# Substitutions in a nanobody directed at a BrnT family toxin

A phenylalanine on a helix, lying against hydrophobic side chains of the binder's CDR3 loop, is the most distinctive residue of this site on a bacterial BrnT family toxin. Nearby strands and loops mix nonpolar and acidic residues.

Target sequence: MHDENFEWDDGKAAENEAKHGVTFDMAREVFQDSFAIDIDDRSSAYGEDRFLIIGTVDGRLLTVAYTMRGETIRIISARSAAPYERRMYHEENKA

Starting nanobody (VHH): QVQLQESGGGLVQPGGSLRLSCAASGFTFSNLTMYWVRQAPEKGLEWVSTINHSRSSTYYKDSVKGRFTVSRDNAKNTLYLQMNSLKPEDAAQYYCARSLFVLFGGPYRGQGTQVTVSS

Predicted structure:
């Protein structure tokens, strides 16, 4: 899939949905959470520029791995947030 | 409450320089990747630069590479953008952000700071 803002591999999207129960259509909606936080993906330390965004979609807290392809966001994977990521999301959004 | 306040914009001649600042509060600035984005008149928001939490990785839109330098001072909760060799196409309202959600219709956290390049 490719539009002006997002792109992804449809095969990877299907694998991700089968594995994690999260569609990449849901994953792109995380970028609509004004409280979302971005962190470095530790796996990117092996030479990939990958980021994790943690945010909510429909009451679920998701973690989405992405990279920048020019000015387009390429979605790589998406899953429910791990306990550590959930704690970080809430701690960084306390008033 | 999360707050981002941009400053340092102004009017400059082509070839000139400006340094933008973004004062952050209400979150643990040193834990998060930070972004600069900009909006020119009658255009959508565009990504300009990214810096990771430890300053070890910086990323730039192709048209600004070599001219712009993003940096941060984690002790002062401040993000910077040094802009050199400014061109008319760099004129825009500049915003800092702690996530890319701003590019996709979410509300901005700050007012932004205007950069104007005289022709």
């Amino acid at each position: 899939m490719h539009d002006e803002n997002f792109e992804w591999d449809d095969g990877k999207a299907a694998e991700n949905e089968a594995k994690h129960g999260v569609t990449f259509d849901m994953a792109r909606e995380v970028f609509q959470d004004s409280f979302a936080i971005d962190i470095d993906d530790r796996s990117s330390a092996y030479g990939e520029d990958r980021f994790l965004i943690i945010g909510t979609v429909d009451g679920r807290l998701l973690t989405v791995a992405y990279t920048m392809r020019g000015e387009t966001i390429r979605i790589i994977s998406a899953r429910s947030a791990a306990p550590y990521e959930r704690r970080m999301y809430h701690e960084e959004n306390k008033a | 409450q999360v707050q981002l306040q941009e400053s340092g914009g102004g009017l400059v001649q082509p070839g000139g320089s400006l340094r933008l600042s973004c004062a952050a509060s209400g979150f643990t600035f040193s834990n998060l990747t930070m972004y600069w984005v900009r909006q020119a008149p009658e255009k959508g928001l565009e990504w300009v630069s990214t810096i990771n939490h430890s300053r070890s990785s910086t990323y730039y839109k192709d048209s600004v590479k070599g001219r712009f330098t993003v940096s941060r001072d984690n002790a002062k909760n401040t993000l910077y953008l040094q802009m050199n060799s400014l061109k008319p196409e760099d004129a825009a309202q500049y915003y800092c952000a702690r996530s890319l959600f701003v590019l996709f219709g979410g509300p901005y956290r700050g007012q932004g700071t205007q950069v104007t390049v005289s022709s």

All structures and binding effects described here are computed rather than measured. Numbering runs sequentially along each chain and follows no antibody scheme. Substitutions are always in the binder, and each variant is built on and compared with the parent, the best design up to that point.

## 1. p.Leu32Met/p.Arg98His

In the starting design, CDR1 Leu32 rests against target Ile37, while CDR3 Arg98 hydrogen-bonds to target Asn93 and the backbones of Phe35 and Glu92. Predicted affinity decreases, and the starting design remains the parent. The variant has no reliable binding pose, so the loss cannot be traced to a contact or to either substitution.

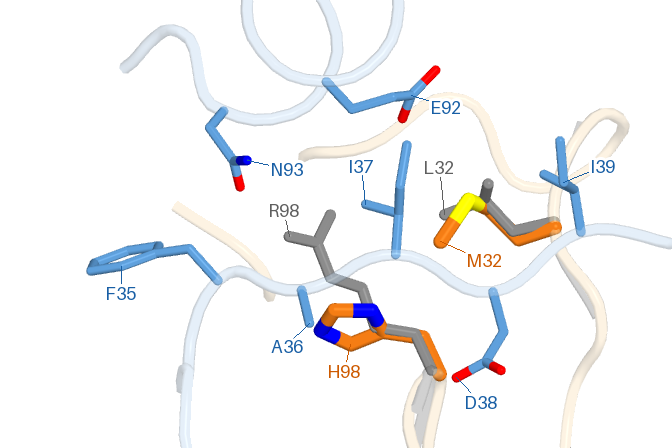
Binder p.Leu32Met/p.Arg98His near target Phe35, Ile37, Glu92 and Asn93, with old side chains in gray, new ones in orange and target residues in blue. Each close-up shows one of several predicted models, with close polar atoms joined by dashes; some don't hold up in repeat predictions, and the text doesn't count them.

## 2. p.Phe27His/p.His53Lys

CDR1 Phe27 only grazes target Glu92, and CDR2 His53 hydrogen-bonds to target Asp40. The pair lowers predicted affinity and is not retained. The complex cannot be modelled with confidence, which leaves the cause open.

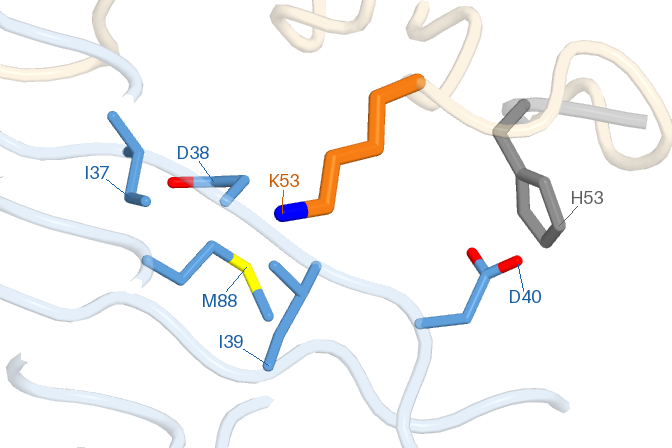
Binder p.His53Lys near target Asp38, Ile39 and Asp40.

## 3. p.Phe101Ala

Phe101 in CDR3 lies against target Phe31, Asp33 and Ser34. With alanine, predicted affinity increases greatly, and this variant becomes the parent.

Ala101 still touches target Phe31. Binder Ser99 and the Leu100 backbone gain hydrogen bonds to target Asp38, and binder Tyr108 meets target Phe35, although binder Asn31 and Asn52 lose their respective bonds to target Glu92 and Asp40. Removing the bulky ring probably lets CDR3 settle against the target strand.

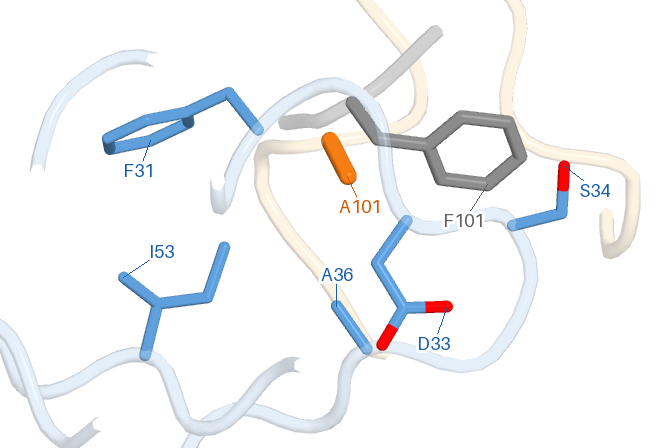
Binder p.Phe101Ala beside target Phe31, Asp33 and Ser34.

## 4. p.Arg98Asn

In the new parent, Arg98 hydrogen-bonds to target Asn93 and the Glu92 backbone. The substitution decreases predicted affinity, so arginine stays. Asn98 only brushes target Ile37 and Asp38. Binder Tyr108 leaves target Phe35, while binder Arg109 gains a bond to the target Ser34 backbone. Asparagine appears too short to reach the helix that arginine engages.

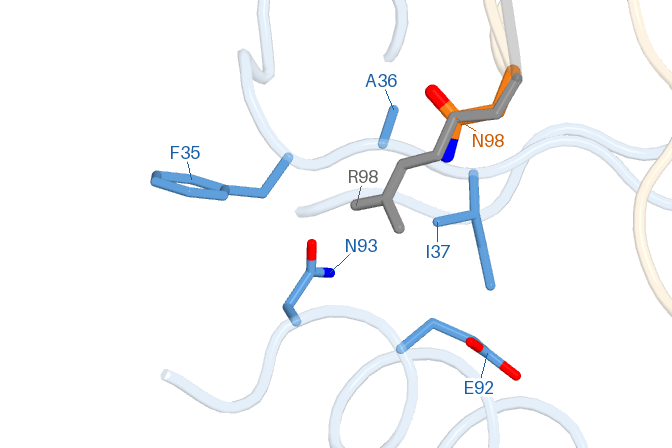
Binder p.Arg98Asn with target Ile37, Glu92 and Asn93.

## 5. p.Ser99Gln

CDR3 Ser99 forms a hydrogen bond with target Asp38. Predicted affinity decreases sharply, and the parent is unchanged. No dependable pose is available, but the longer glutamine may not fit where a small hydroxyl meets the carboxylate.

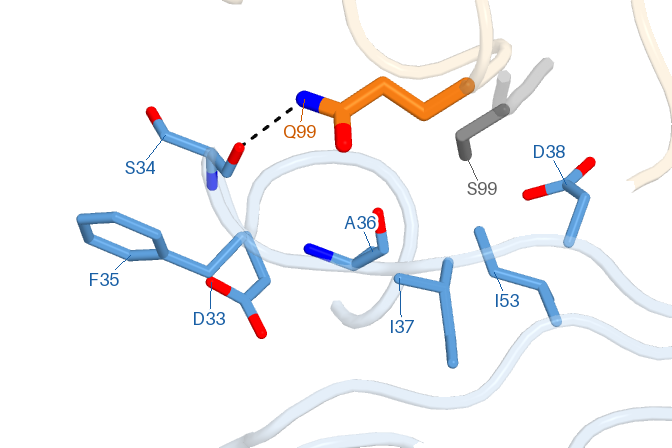
Binder p.Ser99Gln near target Ala36, Ile37 and Asp38.

## 6. p.Asn52Arg/p.Phe104Gln

CDR2 Asn52 contacts target Asp40, and CDR3 Phe104 sits among target Asn5, Phe6, Phe31 and Ile73. Together the substitutions reduce predicted affinity, and neither is kept.

Arg52 makes a salt bridge with target Asp40, touches Phe51 and bonds to the Arg50 backbone. Gln104 contacts target Phe6, Phe31 and Gln32 but no longer Asn5 or Ile73. Binder Ser99 and Leu100 lose their bonds to target Asp38, with the serine switching to the target Ala36 backbone. These CDR3 losses may outweigh the salt bridge, though the two substitutions cannot be separated.

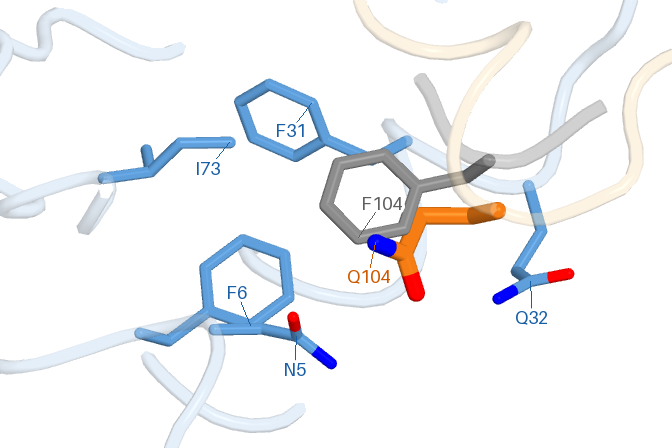
Binder p.Phe104Gln among target Asn5, Phe6, Phe31, Gln32 and Ile73.

## 7. p.His53Lys

His53 both rests on and hydrogen-bonds to target Asp40. Lysine alone brings a decrease in predicted affinity, so histidine remains. Lys53 hardly contacts the aspartate, even as binder Asn31 and Asn52 regain bonds to target Glu92 and Asp40. A well-placed ring seems to matter more here than a complementary charge on a flexible chain.

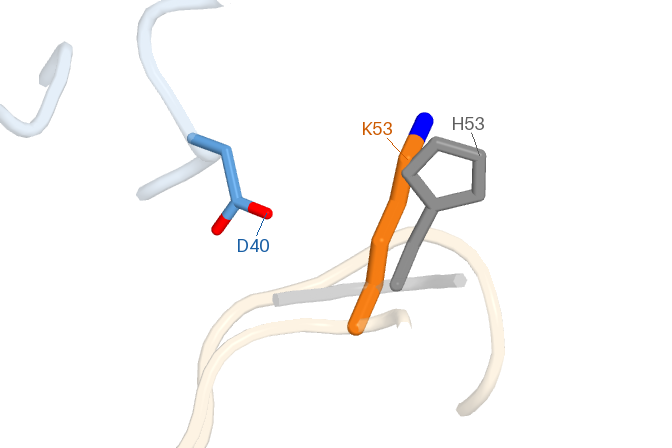
Binder p.His53Lys next to target Asp40.

## 8. p.Ala101Lys/p.Tyr108Val

Within CDR3, Ala101 touches target Phe31 and Tyr108 lies on target Phe35. A large decrease in predicted affinity leaves the parent in place. The variant cannot be positioned reliably. Renewed bulk at position 101 is a plausible cause, but loss of the tyrosine ring may contribute.

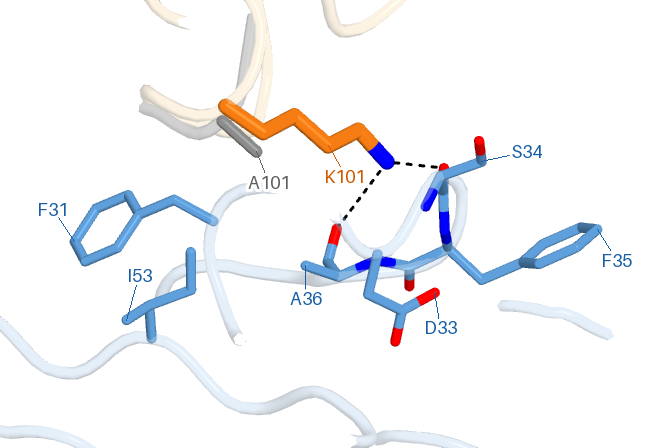
Binder p.Ala101Lys near target Phe31, Ser34 and Phe35.

## 9. p.Pro107Gly

Pro107 in CDR3 sits against target Ser34. Predicted affinity increases substantially, and Gly107 joins Ala101 in the parent.

Binder Gly107 and Gly106 now form backbone-to-backbone hydrogen bonds with target Asp33 and Phe31, respectively. Binder Asn52 regains its bond to target Asp40, while binder Tyr108 loses contact with target Phe35. Glycine has the amide hydrogen and flexibility that proline lacks, which likely lets the two main chains pair.

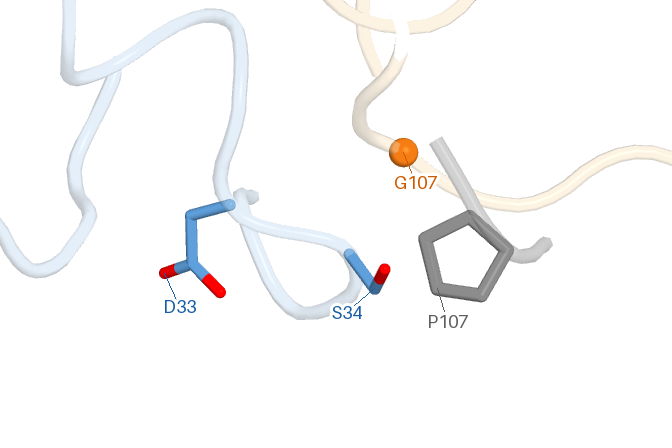
Binder p.Pro107Gly beside target Asp33 and Ser34, with the old binder superimposed on the new pose.

## 10. p.Gly106Met

The backbone of CDR3 Gly106 pairs with that of target Phe31. Methionine decreases predicted affinity and is not carried forward. It lies against target Gln32, and the main-chain bonds from binder positions 106 and 107 disappear. Gains elsewhere, including binder Leu100 against target Phe31, apparently fail to compensate. A side chain here probably disturbs the loop shape that glycine permits.

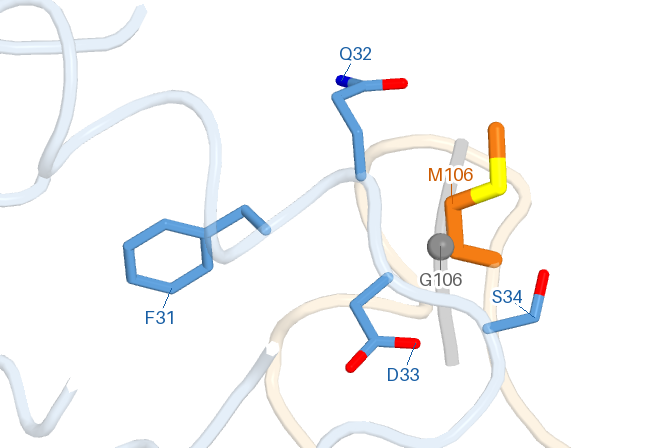
Binder p.Gly106Met along target Phe31, Gln32, Asp33 and Ser34.

## 11. p.Asn31Asp/p.Arg55Gly

CDR1 Asn31 lightly touches target Ile39 and Glu92, whereas CDR2 Arg55 has no persistent target contact. Predicted affinity increases, and both substitutions enter the parent.

Asp31 lies near target Glu92, a normally unfavorable pairing of like charges, and Gly55 makes no stable contact. Binder Thr33 gains contact with target Ile39, and the binder His53 backbone bonds to target Asp40 as binder Asn52 loses its bond there. These contacts do not clearly explain the gain, and neither substitution can be credited alone.

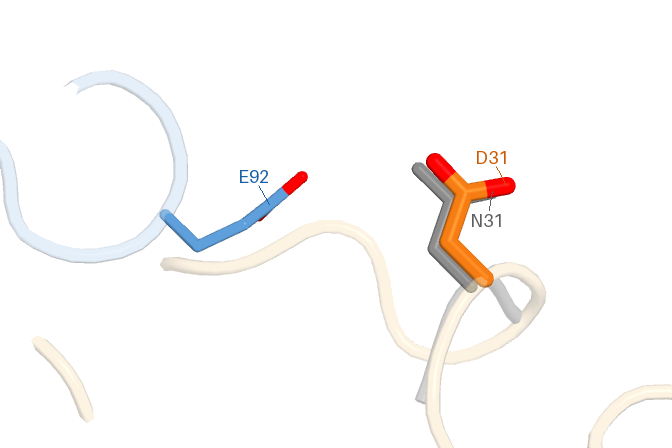
Binder p.Asn31Asp near target Glu92.

## 12. p.Arg98Tyr/p.Gly105Ser

Arg98 now rests on target Ile37, pairs backbones with Asp38, and bonds to Asn93 and the Glu92 backbone. CDR3 Gly105 skims target Phe31 and Gln32. This variant has lower predicted affinity and is set aside.

Tyr98 keeps the strand contacts but not the helix bonds, and binder Thr28 loses a bond to target Glu92. Ser105 remains marginal, so position 98 is the likelier, though unproven, source of the decrease.

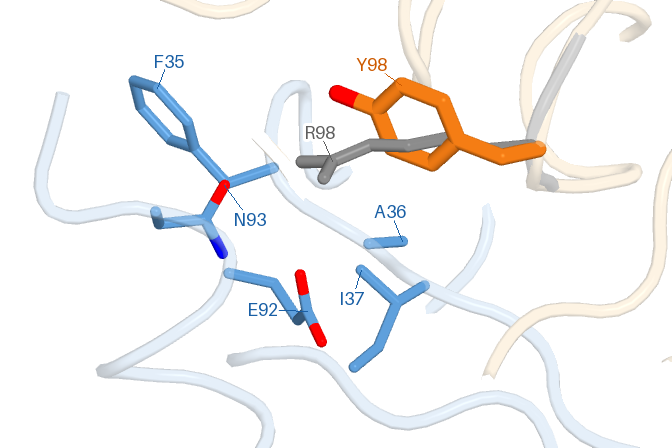
Binder p.Arg98Tyr with target Ile37, Glu92 and Asn93.

## 13. p.Asp31Val/p.Gly106Thr

Binder Asp31 sits close to target Glu92, and binder Gly106 bonds to the target Phe31 backbone. Predicted affinity decreases, and the parent stands.

Val31 removes the like-charge pairing but makes little contact. Thr106 trades the glycine's bond for contact with target Gln32 and Ser34 and a bond to the Ser34 backbone. Binder Arg98 and Ser99 lose their packing against target Ile37. A shifted CDR3 would agree with the methionine result at position 106, although valine may also contribute.

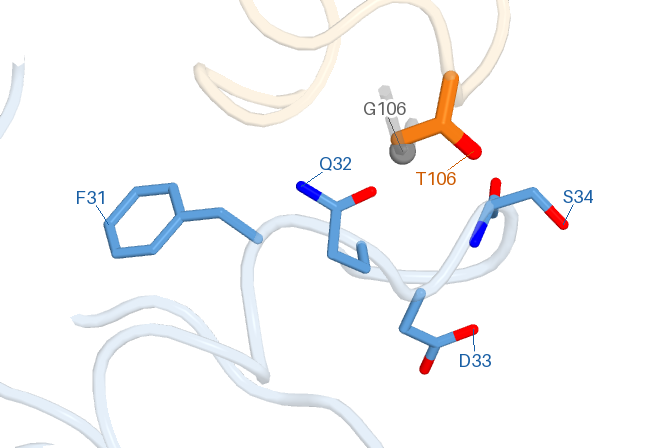
Binder p.Gly106Thr beside target Phe31, Gln32 and Ser34.

## 14. p.Ser99Lys

Ser99 nestles against target Ala36 and Ile37 while bonding to Asp38. Lysine causes a steep decrease in predicted affinity, so serine is retained. No trustworthy pose emerges. As with glutamine, a long side chain probably lacks room, even when its charge complements the target aspartate.

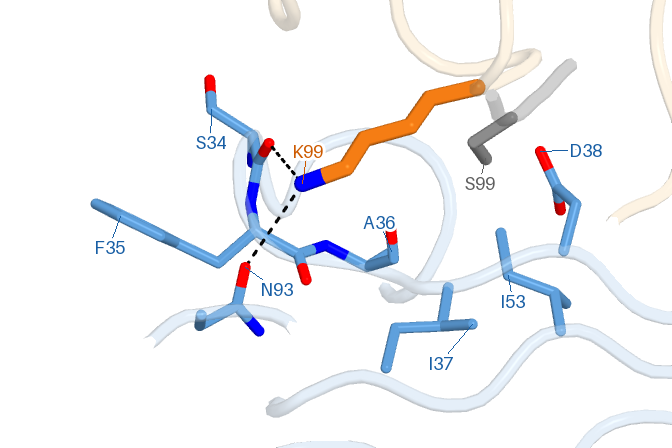
Binder p.Ser99Lys near target Ala36, Ile37 and Asp38.

## 15. p.Phe104Ser/p.Gly107Tyr

Binder Phe104 contacts target Asn5, Phe6, Phe31 and Ile73, and its backbone bonds to Gln32. Binder Gly107 pairs with the target Asp33 backbone. Predicted affinity decreases markedly, and both substitutions are dropped.

Ser104 bonds to target Gln32 and the Phe31 backbone but cannot replace the ring's packing. Tyr107 lies along target Ser34 to Ala36, bonding to the Ala36 backbone instead of Asp33. Binder Arg98 also loses target Ile37 and Asp38. Lost hydrophobic burial and a displaced loop may both be responsible.

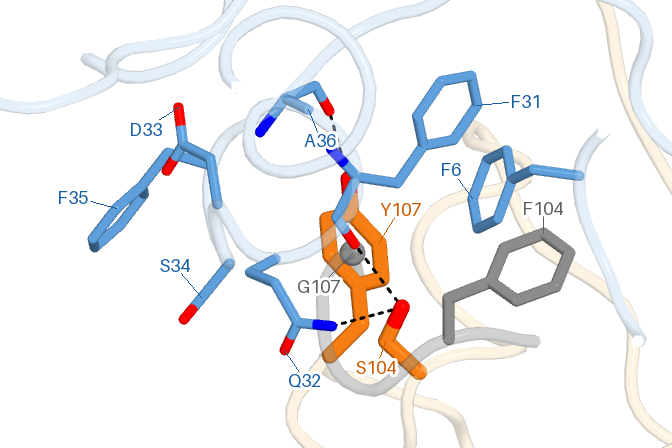
Binder p.Phe104Ser/p.Gly107Tyr with target Phe6 and the segment from Phe31 to Ala36.

## 16. p.Arg98Asn

This substitution recurs in a parent whose Arg98 links target Ile37 and Asp38 on the strand with Glu92 and Asn93 on the helix. Again predicted affinity decreases, and arginine stays. Asn98 keeps only the backbone pairing with target Asp38, and binder Thr28 loses a bond to target Glu92. As with tyrosine, the reach and hydrogen-bond donors of arginine appear to be missed.

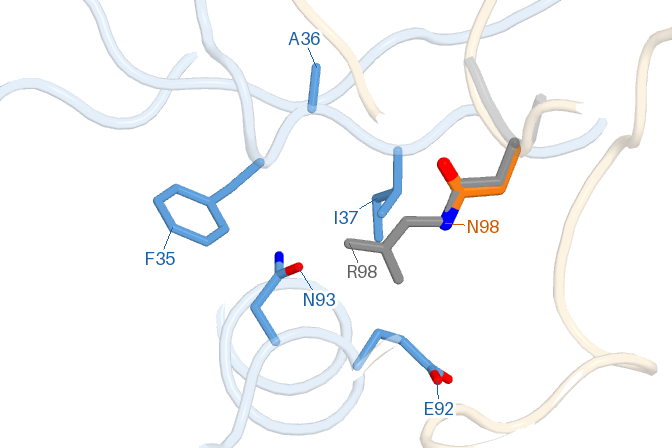
Binder p.Arg98Asn near target Phe35, Ile37, Glu92 and Asn93.

## 17. p.Ala101Ile/p.Phe104Tyr

Binder Ala101 and Phe104 both touch target Phe31, and the latter also reaches target Asn5, Phe6, Gln32 and Ile73. The combination strongly decreases predicted affinity and is not adopted.

Ile101 extends to target Ser34 and Ala36, while Tyr104 loses target Phe6 and the bond to Gln32. Binder Thr33 and His53 also lose bonds to target Asp40. Extra bulk at either position may push the binder out of register.

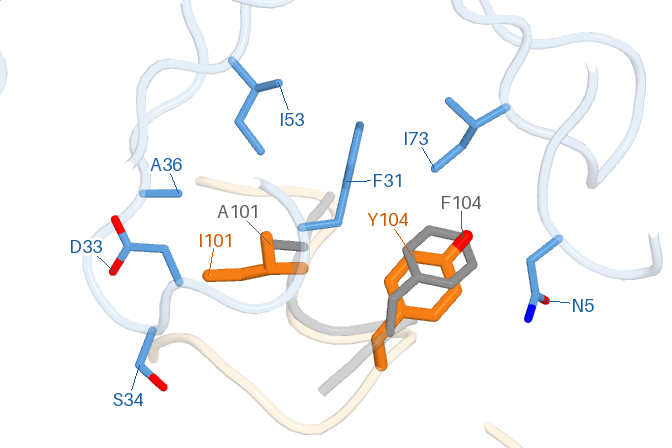
Binder p.Ala101Ile/p.Phe104Tyr among target Asn5, Phe31, Ser34, Ala36 and Ile73.

## The resulting design and what the predictions favor

The best design overall is variant 11, which carries p.Asn31Asp/p.Arg55Gly/p.Phe101Ala/p.Pro107Gly and has much higher predicted affinity than the start.

Its sequence: QVQLQESGGGLVQPGGSLRLSCAASGFTFSDLTMYWVRQAPEKGLEWVSTINHSGSSTYYKDSVKGRFTVSRDNAKNTLYLQMNSLKPEDAAQYYCARSLAVLFGGGYRGQGTQVTVSS

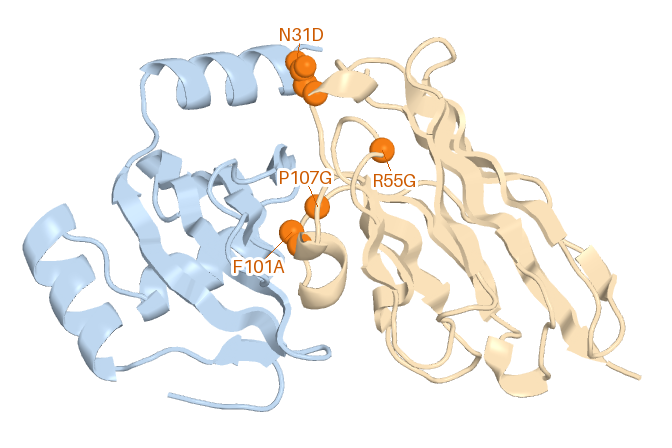
The whole final complex, with the target in pale blue, the binder in pale orange and side chains that differ from the start as orange spheres.

The predictions favor a binder that lies close along the target strand from Ile37 to Asp40 and meets its carboxylates with well-placed hydrogen bonds. Binder position 99 suits a small hydroxyl for target Asp38, position 53 a histidine for target Asp40, and position 98 an arginine that reaches target Glu92 and Asn93. Binder Thr33, Tyr35 and Leu100 also engage the strand, but no variant tests them.

Around target Phe31, the models favor a small alanine at binder position 101 and glycines at 106 and 107, which allow backbone pairing. Phenylalanine appears to suit position 104, although it is only ever replaced alongside another residue. Binder Asp31 and Gly55 are likewise supported only as a pair.

The predictions argue against long side chains at 99, bulk at 101 or 106, proline at 107 and, less certainly, polar replacements at 104. Although the site is acidic, lysine at 53 or 99 lowers predicted affinity, which suggests that close fit counts for more than added positive charge.